Target, a nucleotidyltransferase domain-containing protein from Desulfobotulus: MEGDRAFGLPDGVLAKIIEAVFACEGVRELLLFGSRAKGNFRTGSDIDLALVGEGLTLKDLNRIRVRLDDLCLPYTIDLVDYGNIQDLRVKAHIDRKGIVLASRNEKKAVPFCQ

Starting design, an 88-residue minibinder: QEELRSLRAQFAALSRYADERRAYMSGPELSIAANYFDRLYRQLSRLAREGPSPEVRALRRAAALAMIRFLDRFERERREREERERQQ

Predicted structure:
Amino acid sequence: MEGDRAFGLPDGVLAKIIEAVFACEGVRELLLFGSRAKGNFRTGSDIDLALVGEGLTLKDLNRIRVRLDDLCLPYTIDLVDYGNIQDLRVKAHIDRKGIVLASRNEKKAVPFCQ
Amino acid sequence: QEELRSLRAQFAALSRYADERRAYMSGPELSIAANYFDRLYRQLSRLAREGPSPEVRALRRAAALAMIRFLDRFERERREREERERQQ
Repeated sequence: MEGDRAFGLPDGVLAKIIEAVFACEGVRELLLFGSRAKGNFRTGSDIDLALVGEGLTLKDLNRIRVRLDDLCLPYTIDLVDYGNIQDLRVKAHIDRKGIVLASRNEKKAVPFCQ
Repeated sequence: QEELRSLRAQFAALSRYADERRAYMSGPELSIAANYFDRLYRQLSRLAREGPSPEVRALRRAAALAMIRFLDRFERERREREERERQQ
């Protein structure tokens, strides 16, 4: 993932995160938000992630949390379900500055064609 | 330190309550309990940002696992009750 370094992460970290998240079949998209998406992160900043998908349950969310914790990365990973965000400031930030890290349907990536 | 001790006590109390009431919880009671586990997880995540702590990380993971087991148990017990009622 060439984007890892843009977010201050070692190579391969995002790939591991994406794999753990997409093991949950209900996840359609994974977004990065927070300081790493804004570019004002520090060493040790959280990795803030939002899940997009229909029918995601609290059990799904917690299964993903456990998988992410099992990666034993030296980062605190915060995970939110986009469809259940209560804090409108957080939702607005994700809408404005969120960066799509991955989508389940790889075939949806459209080549640049003029 | 005081906050971690408090969160650990809250986790233990909630886990004990959920074990004792698993077959009798109503939908609203389930929602309240699930929200409490989620709240504990988020408070532990905030505490983890204040510095590395294996104990905080372990308790946070335990909270997530407890929620999974609680919801699995509730769903199984509800399904079994509905099946018994269908066969009367």

The site centered on a target helix carrying L58, K59, N62, R63, R65, V66, D69 and D70, flanked by target D46, D48, T76 and D78 in nearby loops and strands. The binder faced it with helices 2 and 3. All structures and effects on binding here were computed, and none was tested experimentally.

With D38->E and I68->F, the first variant was predicted to bind far worse than the starting design. Binder D38 on helix 2 had formed a salt bridge with target R65, and binder I68 on helix 3 had rested against target K59, N62 and R63. The variant had no reliable pose from which to read new contacts, and the starting design was kept.

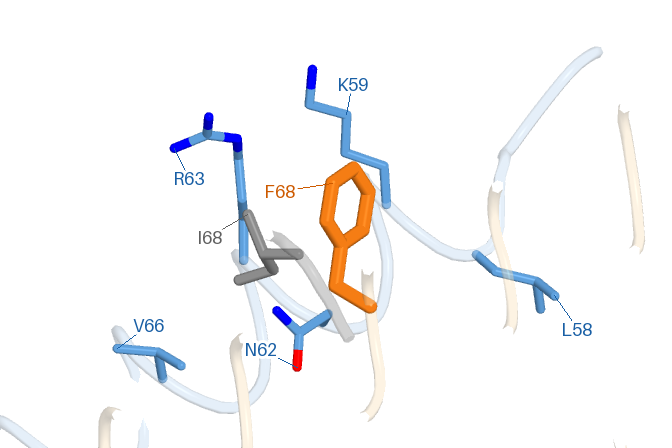
I68->F beside target K59, N62 and R63, with the old side chain gray, the new one orange and target residues blue. The close-ups each come from a single predicted structure, whose polar contacts are dashed; the text counts only contacts that most of the models share.

Benchmarked against the starting design, D38->E alone ranked far higher for predicted binding and became the working design. The salt bridge to target R65 remained, while binder R57 gained packing and a backbone hydrogen bond with target D69. Glutamate's extra methylene may have let the helices settle better without breaking the charge pair. This also implicated I68->F in the previous loss, perhaps because the ring was too bulky.

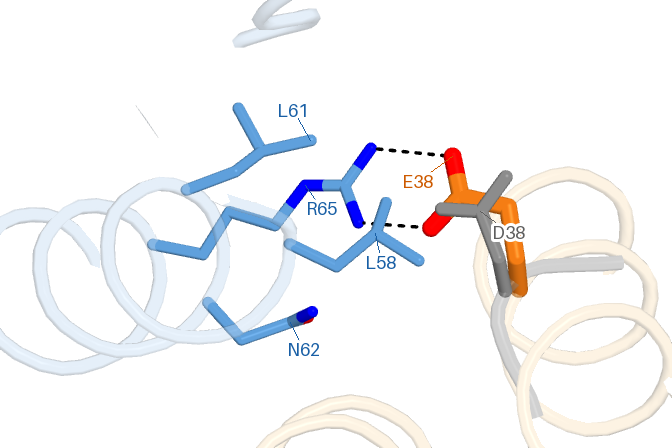
D38->E near target L58, N62 and R65.

With R57->H and L71->F on helix 3, the binder was expected to bind less tightly, and neither was kept. Binder R57 had held target D69 through charge, packing and a backbone hydrogen bond, whereas the shorter, mostly neutral histidine only grazed it. Binder F71 lay against target L58 and K59 as leucine had. The lost arginine contacts were the likelier cause, though the mutations were not separated.

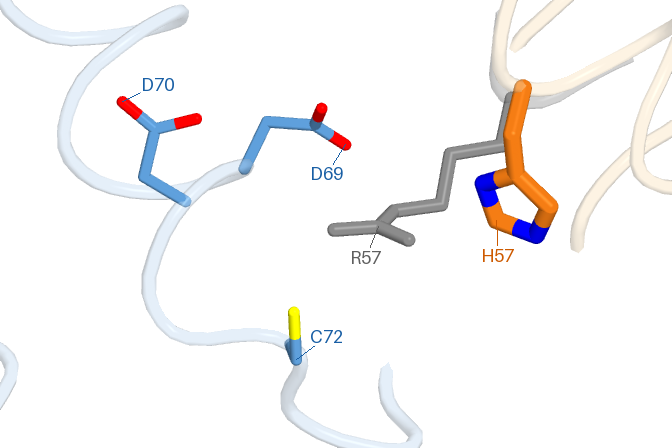
R57->H near target D69 and D70.

Carrying E50->R and R60->M, the next variant plausibly bound better, going by the model, and became the working design. Binder position 50 on helix 2 made no lasting target contact with either residue. On helix 3, binder R60 gave up its salt bridge to target D69, and methionine just brushed target T76. Binder R49 gained a salt bridge to target D48 and binder A48 replaced it against target T76, while binder R57 lost its packing and hydrogen bond with target D69. The benefit may have come from this rearrangement, but could not be assigned to either mutation.

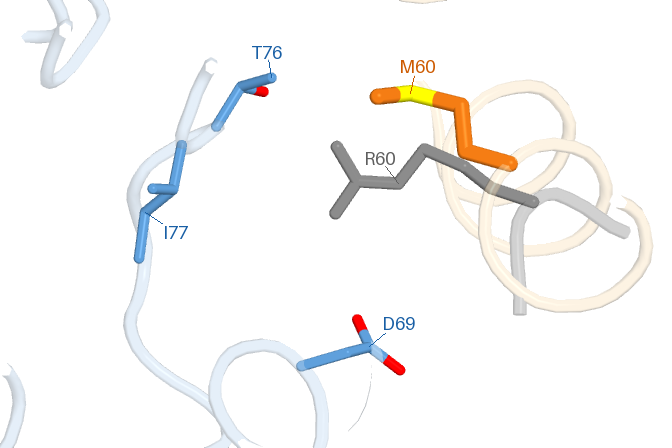
R60->M near target D69 and T76.

The variant with Y41->A and E75->H ranked far below the working design for predicted binding and was dropped. Binder Y41 on helix 2 had lain against target R65, and binder E75 on helix 3 had paired with target K59. No dependable pose emerged. Alanine removed the ring and histidine the negative charge, so either could have mattered.

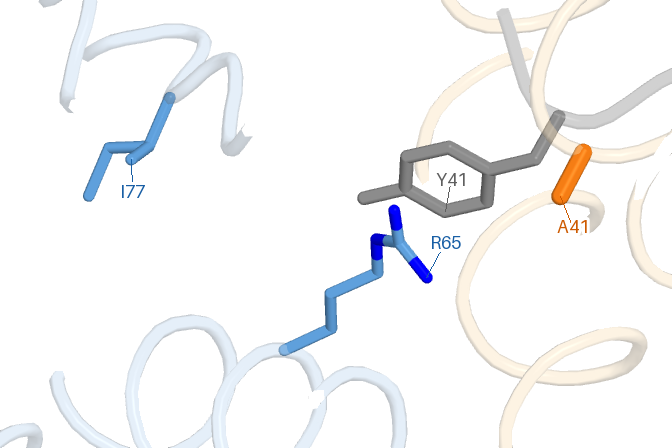
Y41->A near target R65.

With D72->E on helix 3, the binder was expected to bind about as tightly, and the working design was unchanged. Binder D72 had formed salt bridges with target K59 and R63. Glutamate kept the bridge to R63 but only packed against K59, and binder A48 lost touch with target T76. Either acid apparently suited this basic patch.

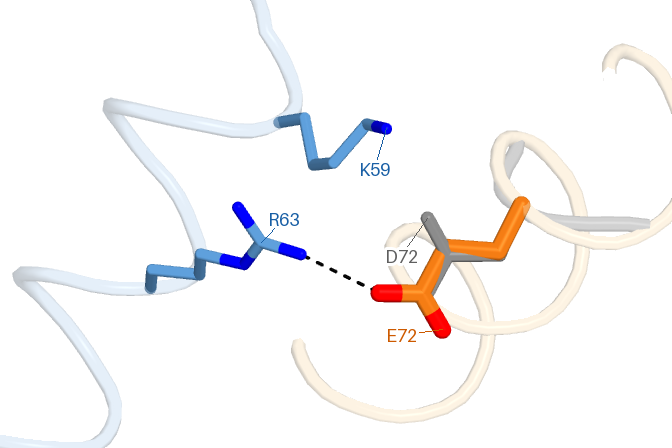
D72->E beside target K59 and R63.

With R61->A and D72->G, both on helix 3, modeled binding was far worse, and the variant was discarded. Binder R61 had paired with target D69 and D70, and binder D72 with target K59 and R63. The variant could not be placed with confidence. Both sets of charge pairs were removed at once, and glycine may also have loosened the helix.

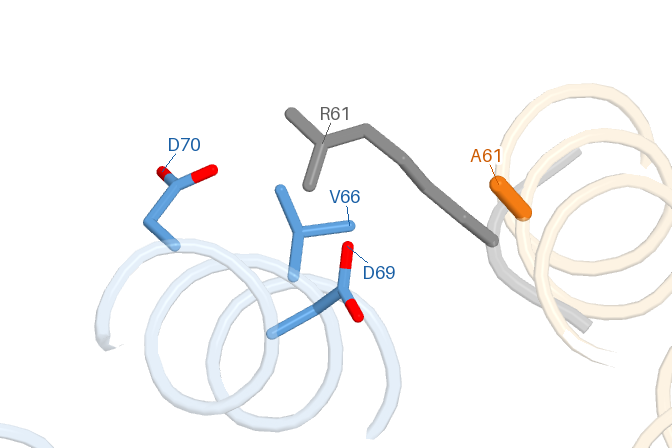
R61->A near target D69 and D70, with the variant laid onto the earlier design's pose.

Against the working design, E38->D with E75->V ranked far lower for predicted binding and was not kept. The binder adopted a different pose, in which its D38 still paired with target R65 but its V75 had no stable contact to replace the salt bridge to target K59. The result agreed with the earlier preference for glutamate at binder position 38, though the lost charge at 75 could also have contributed.

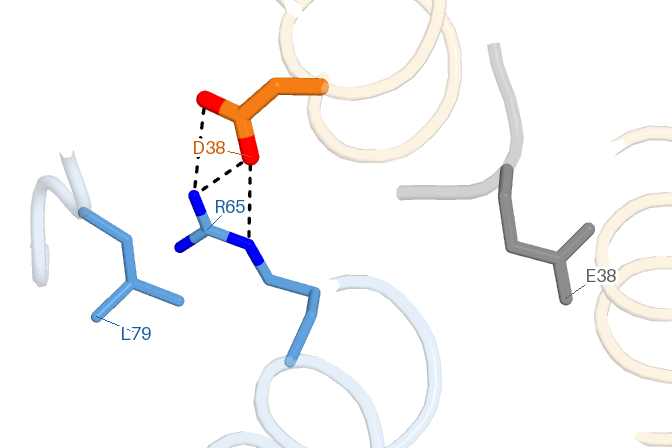
E38->D near target R65, with the old binder laid onto the new pose.

With G27->E and M67->T, the binder was expected to bind more tightly, and both entered the working design. Binder position 27 on helix 2 made no steady target contact before or after. On helix 3, binder M67 had touched target N62, and threonine touched target L58 as well. Binder E38 gained packing on target L58 and a hydrogen bond to target N62, while binder A48 left target T76. The smaller threonine may have allowed a closer fit, or replacing glycine may have steadied helix 2.

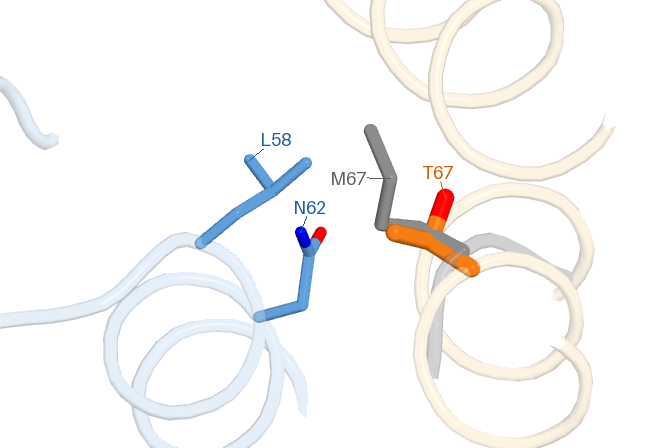
M67->T beside target L58 and N62.

With A64->V and I68->L on helix 3, the model suggested worse binding, and the pair was dropped. Binder A64 had touched target N62, and valine also reached target R65 and V66. Binder L68 kept isoleucine's contacts with target K59, N62 and R63. However, binder L65 lost target V66, and binder D72 lost its salt bridge to target R63. Added bulk or altered branching may have nudged the helices apart.

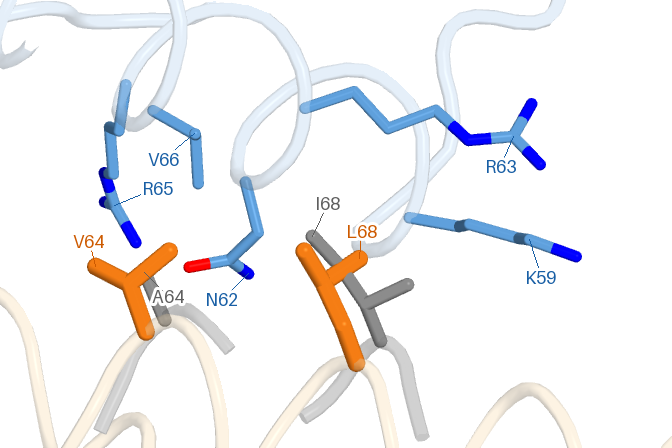
I68->L and A64->V near target K59, N62, R63, R65 and V66.

E38->L ranked far below the working design for predicted binding and was not kept. Binder E38 had combined packing on target L58, a hydrogen bond to target N62 and a salt bridge to target R65. With leucine, no trustworthy pose was found. A hydrocarbon side chain could offer only the packing, which suggested that the carboxylate was important.

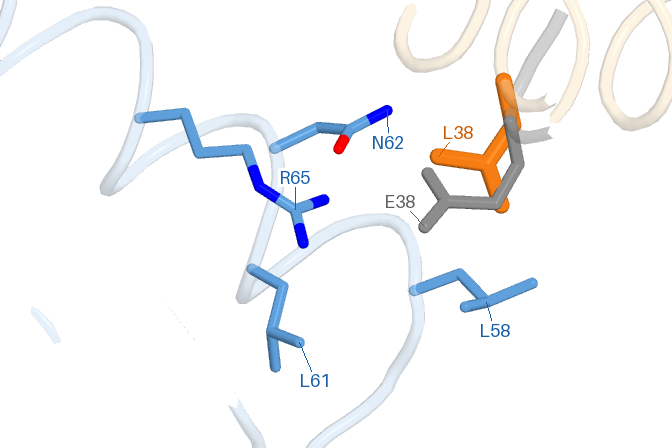
E38->L near target L58, N62 and R65.

With R49->K and A64->L, the binder was expected to bind far less tightly, and both were discarded. Binder R49 on helix 2 had bridged target D46, D48 and D78, while binder A64 sat against target N62. The variant's pose was uncertain. Lysine kept the charge but lacked arginine's broad guanidinium group, which can engage several acids together, and leucine may have crowded target N62.

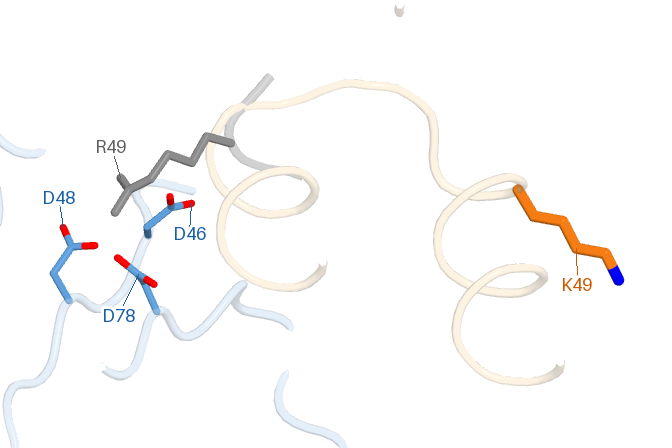
R49->K near target D46, D48 and D78, with the variant laid onto the earlier design's pose.

With R57->M and L71->F, the binder plausibly bound far worse, as modeled, and the working design stayed. Binder R57 had paired with target D69 and hydrogen-bonded to the backbone of target L73, whereas methionine made no lasting contact. Binder F71 kept target K59 but lost target L58. The pose shifted, breaking the links from binder E38 to target N62, binder R49 to target D48 and binder R61 to target D69. Both losing substitutions for binder R57 came with L71->F, so their effects remained entangled.

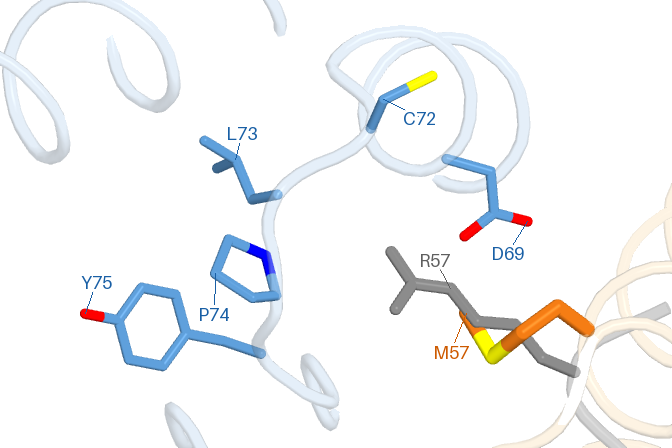
R57->M near target D69 and L73.

Compared with the working design, Y41->K ranked far lower for predicted binding and was dropped. The binder's tyrosine had packed against target R65, and lysine put a positive charge close to that arginine. Repulsion probably added to the loss of the ring, which the earlier alanine variant had also lacked.

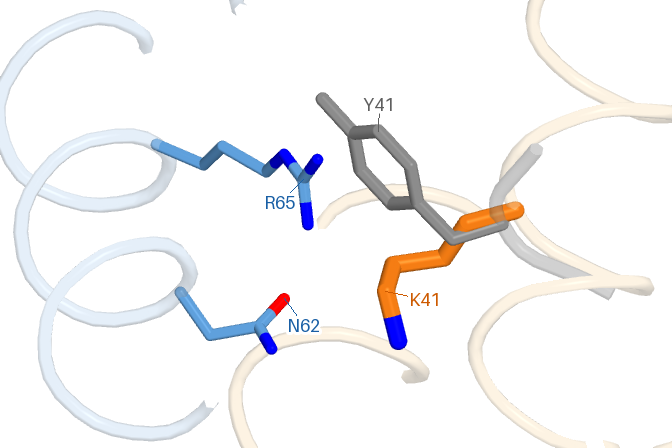
Y41->K near target N62 and R65.

With R61->E and E75->M, the binder was expected to bind far less tightly, and neither was carried forward. Binder R61 had paired with target D69 and D70, and binder E75 with target K59. No convincing pose was obtained. Glutamate would have faced like charges, and methionine could not form a salt bridge, so both were possible causes.

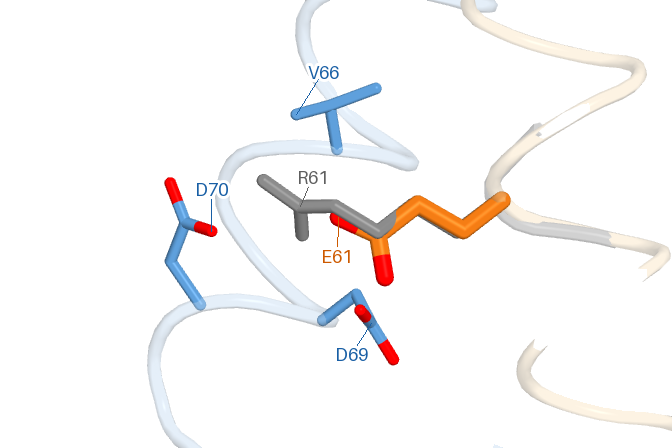
R61->E near target D69 and D70, with the variant laid onto the earlier design's pose.

With E38->F and A48->Y on helix 2, computed binding was far worse, and the variant was set aside. Binder F38 packed against target L58 and N62 but lost glutamate's hydrogen bond and its salt bridge to target R65. Binder Y48 rested on target T76, which alanine had only skimmed, and binder R61 gained a hydrogen bond to the backbone of target V66. These additions apparently did not make up for the missing carboxylate, though the tyrosine's own effect was unknown.

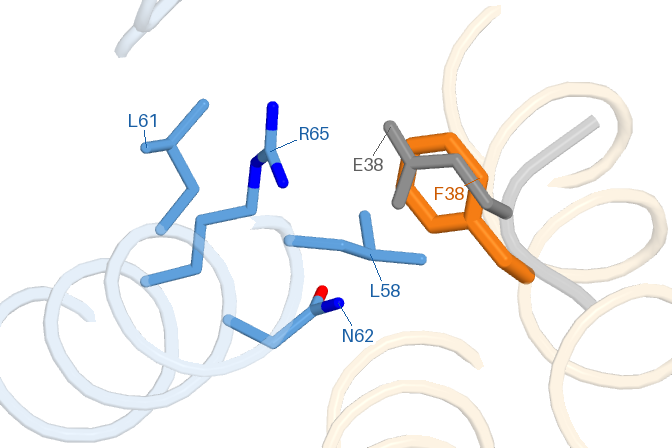
E38->F near target L58, N62 and R65.

The variant with A64->I and E75->M ranked far below the working design for predicted binding and was not kept. Binder A64 had sat against target N62 and binder E75 had paired with target K59, but the variant gave no reliable pose. Every enlargement at binder position 64 and every loss of the acid at 75 had fared worse, always alongside another mutation.

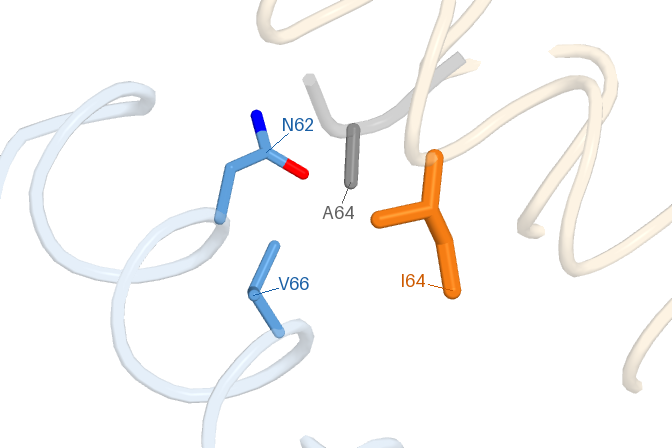
A64->I near target N62 and V66.

The best design carried G27->E, D38->E, E50->R, R60->M and M67->T. It had a confidently modeled interface and was predicted to bind far better than the start.

Final design: QEELRSLRAQFAALSRYADERRAYMSEPELSIAANYFERLYRQLSRLARRGPSPEVRALMRAAALATIRFLDRFERERREREERERQQ

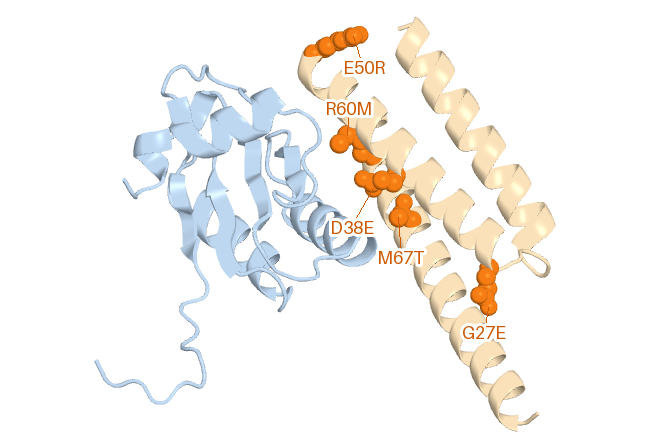
The final complex, with the target pale blue, the binder pale orange and the side chains that differ from the start shown as orange spheres.

Overall, the predictions favored a binder that matched the target's charged patches around a closely packed center. The clearest preferences, each supported by mutations made alone, were glutamate at binder position 38, reaching target L58, N62 and R65, and tyrosine rather than lysine at binder position 41, against target R65. Aspartate or glutamate served at binder position 72, facing target K59 and R63.

On the weaker evidence of paired mutations, the predictions favored keeping binder R49 at target D46, D48 and D78, binder R57 and R61 at target D69 and D70, and binder E75 at target K59. In the center they favored a small residue at binder position 64 and aliphatic I68 and L71, with T67 against target L58 and N62. They argued against like charges facing each other, nonpolar replacements for these charged anchors, and extra bulk at binder positions 64 and 68.